# Fitting a nanobody to a Mis18 domain

How does a binder hold a surface where fairly rigid strands meet flexible loops, and oily side chains lie among polar and charged ones? It must bury nonpolar surface without crowding it, and repay any polar group that it takes away from water. That is the problem posed by this Mis18 domain-containing protein from Patellogastropoda, the true limpets.

Target sequence, possibly one domain of the protein: MDSSPPLREKKDSFHDLPIVFQCENCRTIIGDSFASVSSNSTLKMVTLDRVTKKVRIRDKLVSSSHTTDLGSSYNPLACETCNSDLGRIYRTTTIHLDELRDKFSLYVDRLSCYQIGSEEQKASLSSAAIPSVHYLQQQIIKLQAVSVSLNGRLMEIEDRLKEDSS

Starting nanobody (VHH): QVQLVESGGGLVQAGGSLRLSCAASGYIESIKITGWYRQAPGKERELVAGIYSVGDAAYYADSVKGRFTISRDNAKNTVYLQMNSLKPEDTAVYYCAATLFKDSSRIYWGQGTQVTVSS

Predicted structure:
Amino acid sequence: MDSSPPLREKKDSFHDLPIVFQCENCRTIIGDSFASVSSNSTLKMVTLDRVTKKVRIRDKLVSSSHTTDLGSSYNPLACETCNSDLGRIYRTTTIHLDELRDKFSLYVDRLSCYQIGSEEQKASLSSAAIPSVHYLQQQIIKLQAVSVSLNGRLMEIEDRLKEDSS
Amino acid sequence: QVQLVESGGGLVQAGGSLRLSCAASGYIESIKITGWYRQAPGKERELVAGIYSVGDAAYYADSVKGRFTISRDNAKNTVYLQMNSLKPEDTAVYYCAATLFKDSSRIYWGQGTQVTVSS
Repeated sequence: MDSSPPLREKKDSFHDLPIVFQCENCRTIIGDSFASVSSNSTLKMVTLDRVTKKVRIRDKLVSSSHTTDLGSSYNPLACETCNSDLGRIYRTTTIHLDELRDKFSLYVDRLSCYQIGSEEQKASLSSAAIPSVHYLQQQIIKLQAVSVSLNGRLMEIEDRLKEDSS
Repeated sequence: QVQLVESGGGLVQAGGSLRLSCAASGYIESIKITGWYRQAPGKERELVAGIYSVGDAAYYADSVKGRFTISRDNAKNTVYLQMNSLKPEDTAVYYCAATLFKDSSRIYWGQGTQVTVSS
């Protein structure tokens, strides 16, 4: 049981550097790597146990025709902002896919991602050319969504610390 | 469950280049992040670079940014570290490392490969 809360610990490990998943089409924030629970290279999906409210579950149940998940059924997932197809939430699964049931499986090629806290040197765009207003607006929206997501995760961590300490 | 095998280390002159490879085997679908740590004599092991299994997101330590590039070849289940403009300060044992989705608090280590940069 940890008795000392970390205040300003050095973040020198892979699991301390989360990434944010965005819709490839509109850059709406879908989720982050803390929620990721598995990936499947054959189906080309990453599975999260939670997503943002910008992921809509479509009502229509679909039976899979792909050989890997034949006999499974799912509801399609869509981006609330741009209506793009994002993935699926399986409702029935074959044995090898049972861990995906009722979780958000997102198509890898429909996601864009970046690392929170990374000082990506994309400033070369600003030094070479002035970014468009649309591009800047998209970056602002991204930052706003990340801030909301971080607050939610902080509250979750605070709840866990209350459980682990007096 | 996951085995990591490094290769590509060696002796190189300052300013030279070297490419490290890390081949993963076993339950590779469970890998969340793969990358590289290094440890110089008398120093603590430090994170150098990492790449996520989803997309192309990568992390670089400040000391290697612009000189090192991490990449992934999914067909070969191999992660590469291209090291350019090498400095004597880069001399260390380089360890391939991975974390898994379901046990992200544990780091799996390769055996390490020596990189020596002579002046």

Every structure and every effect on binding described here comes from computation, not experiment. Numbering runs sequentially along each chain, not by an antibody scheme. Each round makes its swaps on the running best, initially the starting nanobody, and is judged against it.

## Round 1: I33V and Y52I

The binder's Ile33 in CDR1 and Tyr52 in CDR2 have no known partners, because the starting design has no reliable pose. What happens when both become smaller, branched hydrocarbons?

Result: The modelled interface deteriorates. The variant cannot be placed reliably either, so contacts offer no explanation, and the start remains the running best.

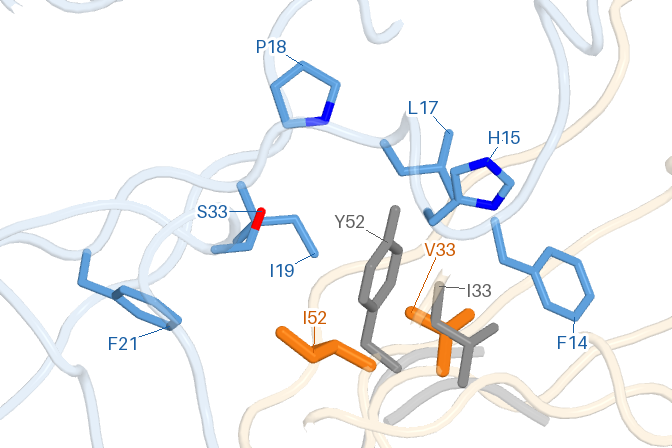
Y52I and I33V near the target's Phe14, Leu17, Ile19 and Phe21, with old side chains gray, new ones orange and target residues blue. Each close-up shows one of several predicted models, with close polar atoms joined by dashes; the description keeps to bonds found in a majority of the models.

## Round 2: Y52S and F101H

Again without known contacts, the binder's Tyr52 becomes serine and its CDR3 Phe101 becomes histidine. Does a more polar surface suit this target?

Result: Here too the modelled interface deteriorates, and the pose stays uncertain. Losing nonpolar area may matter, but no contact shows it. Neither swap is kept.

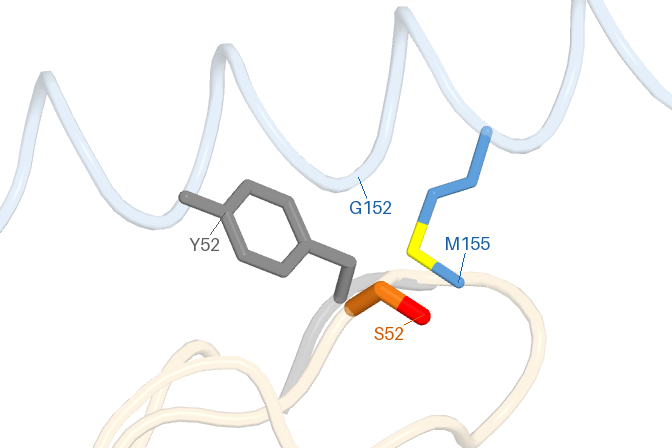
Y52S with the target's Gly152 and Met155, the old binder laid onto the new pose.

## Round 3: Y52F and G55L

In CDR2 of the still unplaced binder, Tyr52 loses its hydroxyl and Gly55 gains a leucine side chain. What does an oilier loop do?

Result: The modelled interface improves, and a credible pose appears. Phe52 packs against the target's Ile19 and Val46, and Leu55 against its Phe21, Val108 and Cys113. Burying this largely strand-borne nonpolar patch probably anchors the loop, though the credit cannot be divided. Both swaps enter the running best.

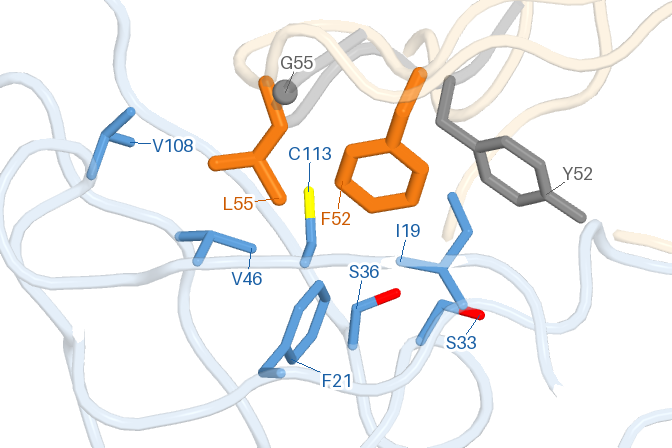
Y52F and G55L among the target's Ile19, Phe21, Val46, Val108 and Cys113.

## Round 4: F101I and I107L

In the binder's CDR3, Phe101 lies along the target's Ser36, Val37, Ser38 and Ser39, while Ile107 grazes the target's Phe14. Can other hydrophobic shapes stand in?

Result: The modelled interface deteriorates sharply and loses its reliable pose. A flat ring may cover that stretch better than isoleucine can, although Leu107 could share the blame. Both swaps are dropped.

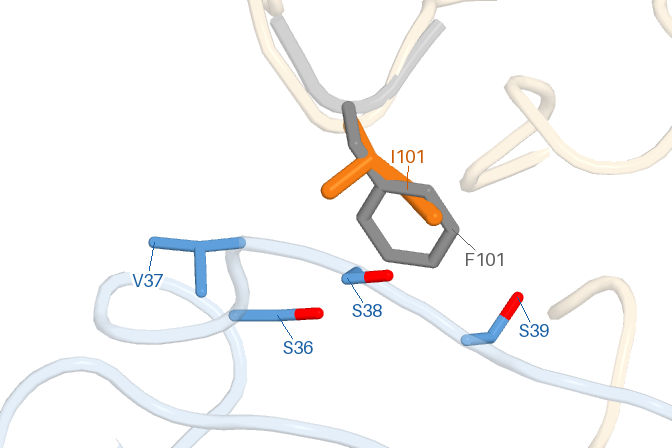
F101I beside the target's Ser36, Val37, Ser38 and Ser39.

## Round 5: L55F and S104F

The binder's Leu55 rests on the target's Phe21, Val108 and Cys113; its CDR3 Ser104 has no steady partner. What do two added rings bring?

Result: With them the modelled interface deteriorates, and the pose becomes uncertain. Phenylalanine may be too bulky or rigid for leucine's place, but its effect is not separated from that of Phe104. The running best stands.

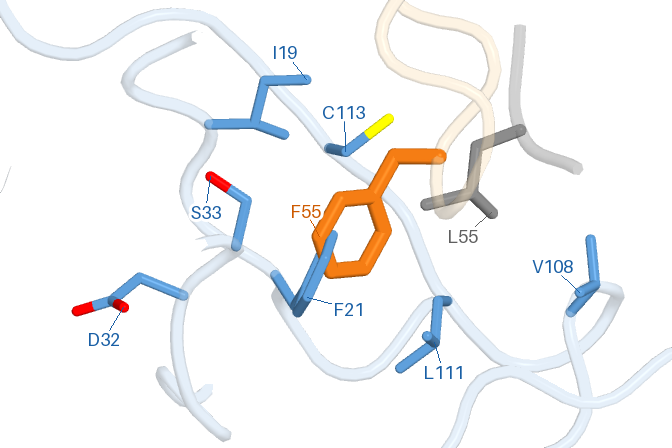
L55F near the target's Phe21, Val108 and Cys113, the variant laid onto the earlier pose.

## Round 6: I33Q and V54A

The binder's Ile33 touches the target's Leu17, and its CDR2 Val54 touches the target's Ser39 and Val108. What follows when one turns polar and the other shrinks?

Result: The modelled interface improves as the pose shifts, and both swaps are kept. Gln33 packs on the target's Phe14 and hydrogen-bonds to its backbone, while Ala54 meets the target's Val46. The binder's Tyr59 trades Leu17 for Phe14. An amide can pair with exposed loop backbone as isoleucine cannot, and alanine may ease the fit; either could account for the gain.

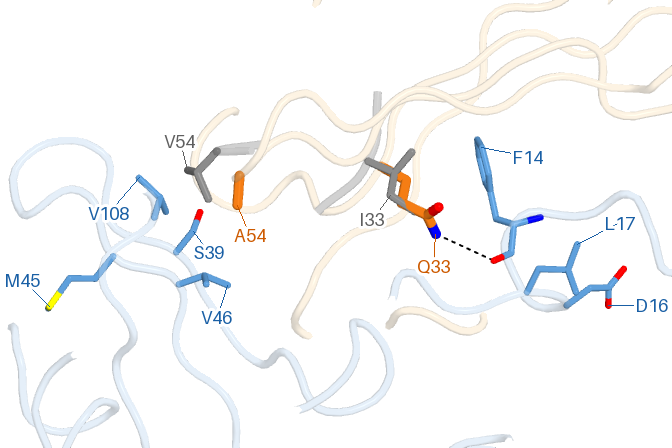
V54A and I33Q with the target's Phe14, Leu17, Ser39, Val46 and Val108.

## Round 7: L55E and Y59L

The binder's Leu55 covers the target's Phe21, Val108 and Cys113, and its CDR2 Tyr59 contacts the target's Phe14, Ile19 and Gln115. How do an acid and a leucine fare in their places?

Result: The modelled interface deteriorates badly, leaving no dependable pose. Burying a carboxylate on an oily patch is probably costly, and losing the tyrosine ring may add to it. Both are rejected.

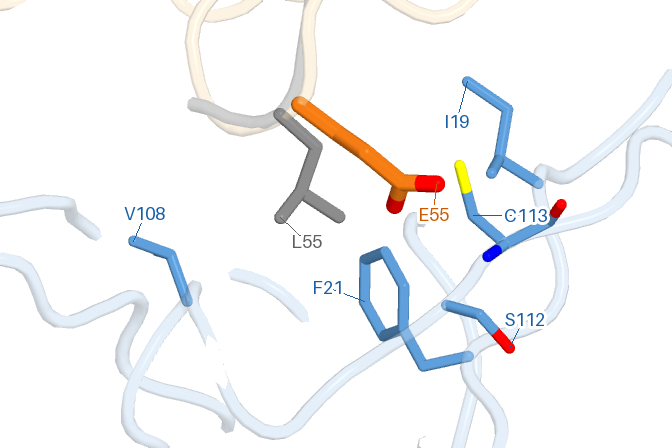
L55E near the target's Phe21, Val108 and Cys113, the variant laid onto the earlier pose.

## Round 8: G35F and F52Q

The binder's Gly35 in CDR1 only brushes the target's Phe14, while its Phe52 packs on the target's Ile19, Phe21 and Ser33. What if one position gains a ring and the other gives one up?

Result: A large deterioration of the modelled interface follows, with no reliable pose. Glutamine likely matches the nonpolar patch poorly, and a ring at 35 may lack room. The running best is unchanged.

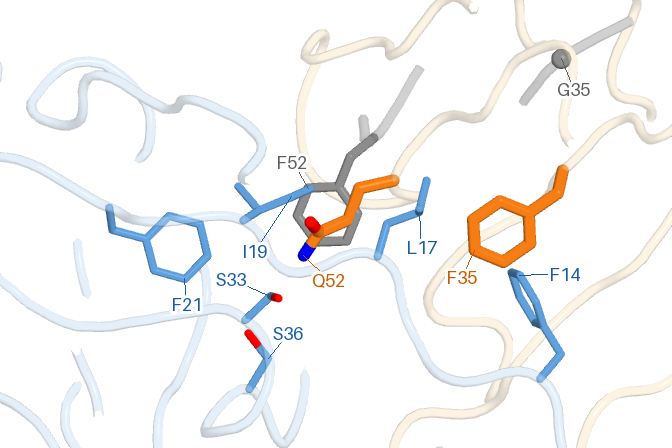
F52Q and G35F near the target's Phe14, Ile19, Phe21 and Ser33.

## Round 9: A57V and A98K

The binder's Ala57 in CDR2 sits against the target's Ile19, and its Ala98 in CDR3 lightly touches the target's Phe14. How do larger side chains do here?

Result: The modelled interface deteriorates, so the alanines stay. In a shifted pose, Val57 meets the target's Cys113 instead, and Lys98 finds no steady partner. The binder's Gln33 gains packing and a backbone hydrogen bond with the target's His15, so the contacts do not readily explain the loss.

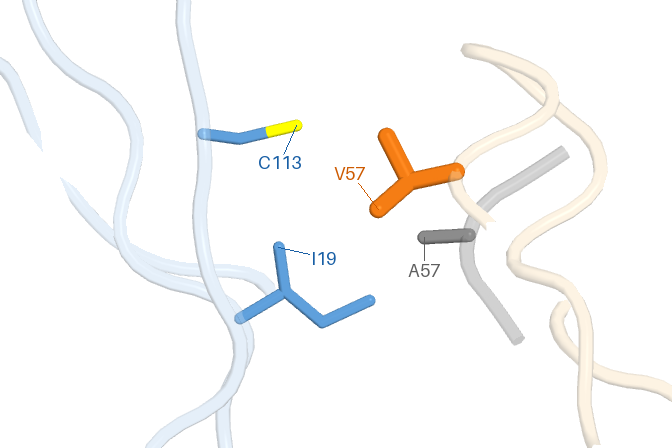
A57V beside the target's Ile19 and Cys113.

## Round 10: A54K

The binder's Ala54 presses on the target's Val46. What does a long, positively charged side chain do there?

Result: This single swap makes the modelled interface deteriorate steeply, and the pose is no longer trustworthy. Valine and alanine both allow a pose, which suggests a snug spot unsuited to lysine's length or charge. Alanine stays.

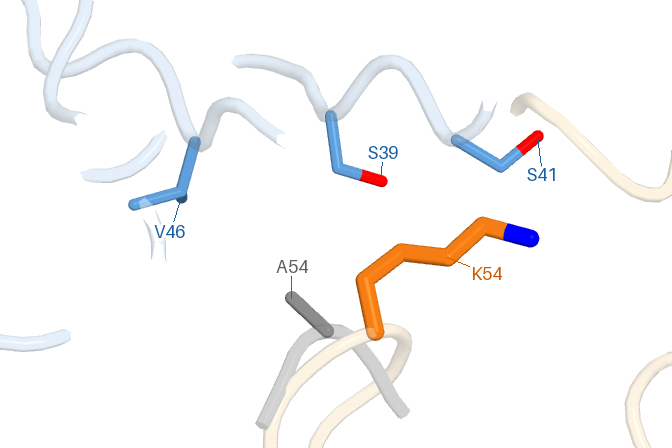
A54K near the target's Ser39, Ser41 and Val46.

## Round 11: G35N and S105I

The binder's Gly35 and its CDR3 Ser105 just skim the target's Phe14 and His15, respectively. What comes of enlarging both?

Result: The modelled interface deteriorates markedly, and both swaps are discarded. The pose moves, with Asn35 grazing the target's Asp16 and Ile105 packing on its Lys11. The binder's Gln33 and Tyr37 lose Phe14, and its Lys32 loses a hydrogen bond to the backbone of the target's Ser33. The new contacts apparently cannot repay those losses.

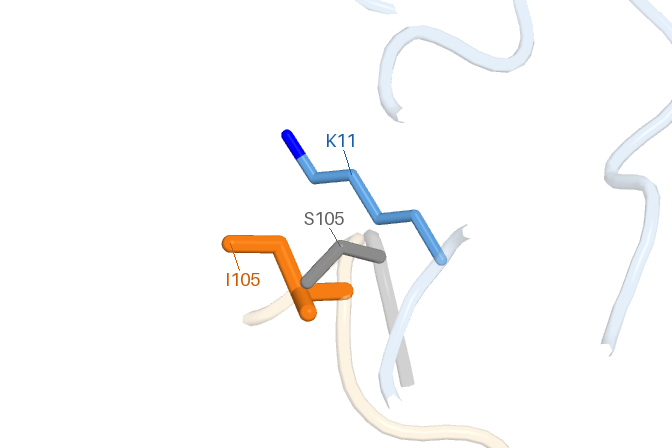
S105I beside the target's Lys11, the old binder laid onto the new pose.

## Round 12: I107T

The binder's Ile107 makes only glancing contact with the target's His15. Threonine keeps the branch but is smaller and carries a hydroxyl. Which suits this spot?

Result: With threonine the modelled interface improves, and the swap joins the running best. Thr107 packs on the target's Phe14 and hydrogen-bonds to its backbone. As the pose shifts, the binder's Lys32 forms a salt bridge with the target's Asp16, and its Gln33 packs on Asp16 and bonds to the His15 backbone, though its Tyr59 leaves Phe14. A small polar group seems to help seat this loop.

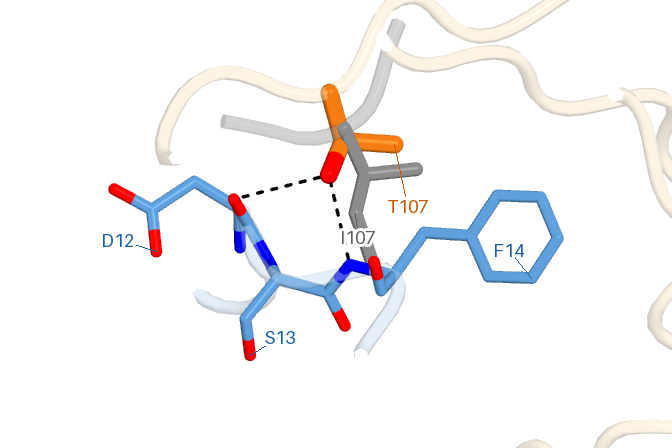
I107T near the target's Asp12, Ser13 and Phe14, the old binder laid onto the new pose.

## Round 13: I28T and A58P

The binder's Ile28 in CDR1 has no steady target contact, and its Ala58 in CDR2 barely reaches the target's Ile19 and Gln115. What do threonine and proline do at these margins?

Result: The modelled interface improves, and both are carried forward. Contacts at these positions are unchanged and do not explain why. Proline may stiffen CDR2, but that is conjecture, and Thr28 could equally be responsible.

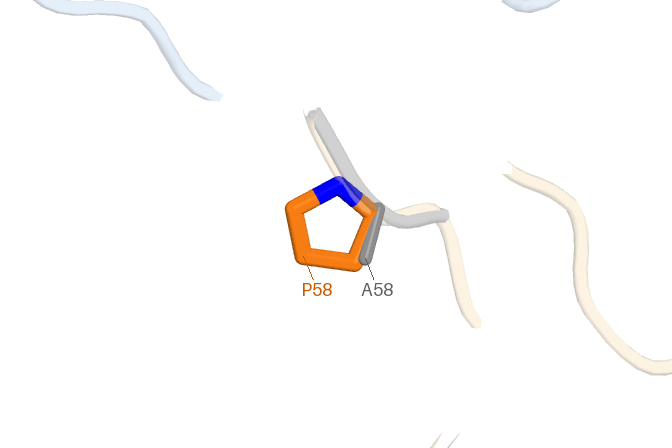
A58P, with no target residue close enough to be drawn.

## Round 14: G35R and G50L

The binder's Gly35 and its CDR2 Gly50 faintly touch the target's Phe14 and Leu17, respectively. Would side chains here reach further into the interface?

Result: The modelled interface deteriorates severely and has no credible pose. The glycines, which are retained, may leave space that the target's loop needs. Every replacement at 35 fits that idea, though each comes with a second swap.

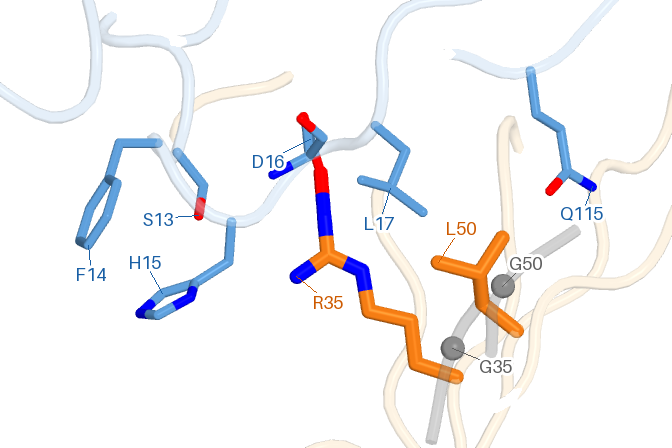
G35R and G50L near the target's Phe14, His15, Asp16 and Leu17.

## Round 15: G50D and F52M

The binder's Gly50 skims the target's Leu17, and its Phe52 now packs on the target's Phe21, Ser33, Ser36 and Val46. How do an acid and a flexible hydrophobe compare?

Result: Again the modelled interface deteriorates greatly, without a reliable pose. Aspartate may crowd Leu17 with a charge, and methionine may not reproduce the ring's packing. Neither is adopted.

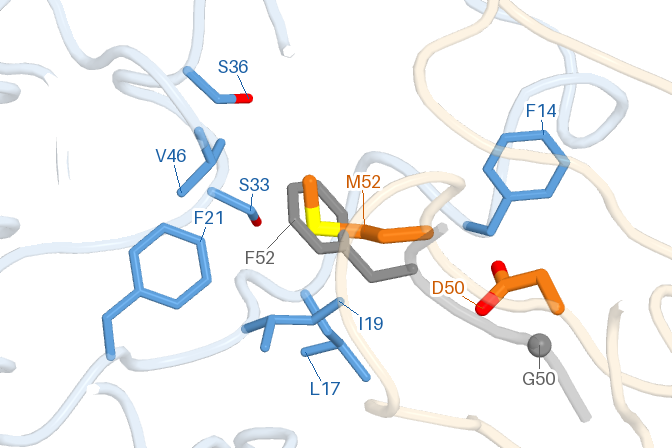
F52M and G50D near the target's Leu17, Phe21, Ser33, Ser36 and Val46.

## Round 16: F52Y and L55D

The binder's Phe52 has those same partners, and its Leu55 contacts the target's Phe21, Val108, Leu111 and Cys113. What do a restored hydroxyl and a short acid do?

Result: The modelled interface deteriorates heavily, and the pose becomes unreliable. Both swaps put polar groups where nonpolar surface was buried, which likely costs hydration without supplying partners. The running best holds.

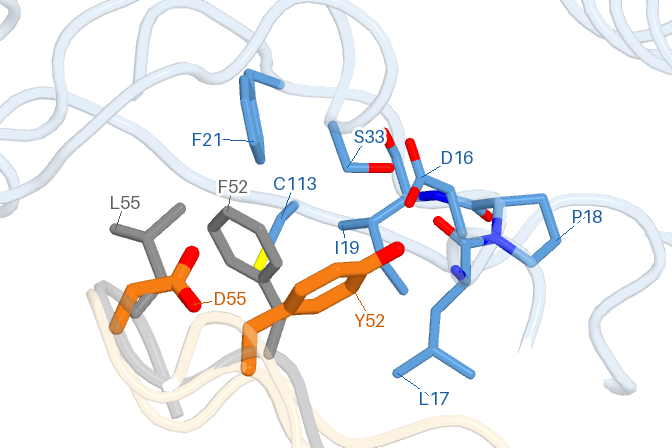
F52Y and L55D near the target's Phe21, Ser33 and Cys113, the variant laid onto the earlier pose.

## What this target wants

The overall best is the round 13 design, carrying I28T, I33Q, Y52F, V54A, G55L, A58P and I107T. Its modelled interface is far better than the start's, and is confidently predicted.

Final sequence: QVQLVESGGGLVQAGGSLRLSCAASGYTESIKQTGWYRQAPGKERELVAGIFSALDAPYYADSVKGRFTISRDNAKNTVYLQMNSLKPEDTAVYYCAATLFKDSSRTYWGQGTQVTVSS

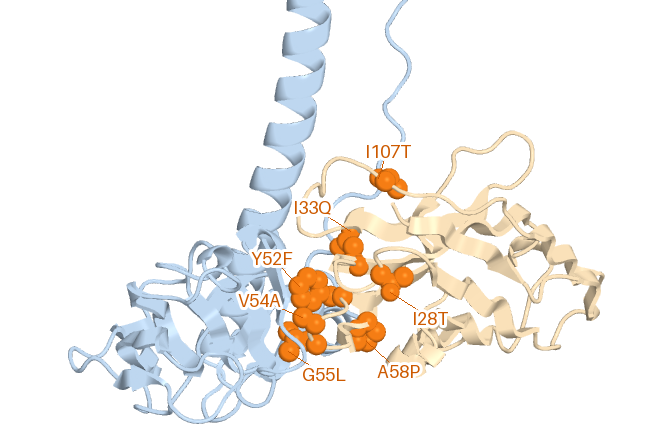
The whole final complex, target pale blue and binder pale orange, with side chains that differ from the start as orange spheres.

The predictions favor a nonpolar CDR2 over the target's Phe21, Val46, Val108 and Cys113: phenylalanine at binder position 52, leucine at 55, and small residues at 54 and 57. They also favor keeping the binder's Phe101 along the target's Ser36 to Ser39, and its Tyr59 against the target's Leu17, Pro18 and Gln115.

The target's loop around Phe14 appears to want mixed chemistry. The binder's Gln33 and Thr107 hydrogen-bond to its backbone while joining the binder's Tyr37, Ala97 and Thr99 in packing on Phe14. Salt bridges link the binder's Lys32, Arg45 and Lys102 to the target's Asp16, Asp12 and Glu99, respectively, though none of those binder positions is tested by a swap.

The predictions argue against charge at binder positions 54 and 55, against replacing the phenylalanines at 52 and 101, and against filling the space at Gly35 and Gly50. Of these warnings, only lysine at 54 rests on a single swap; the others are inferred from pairs.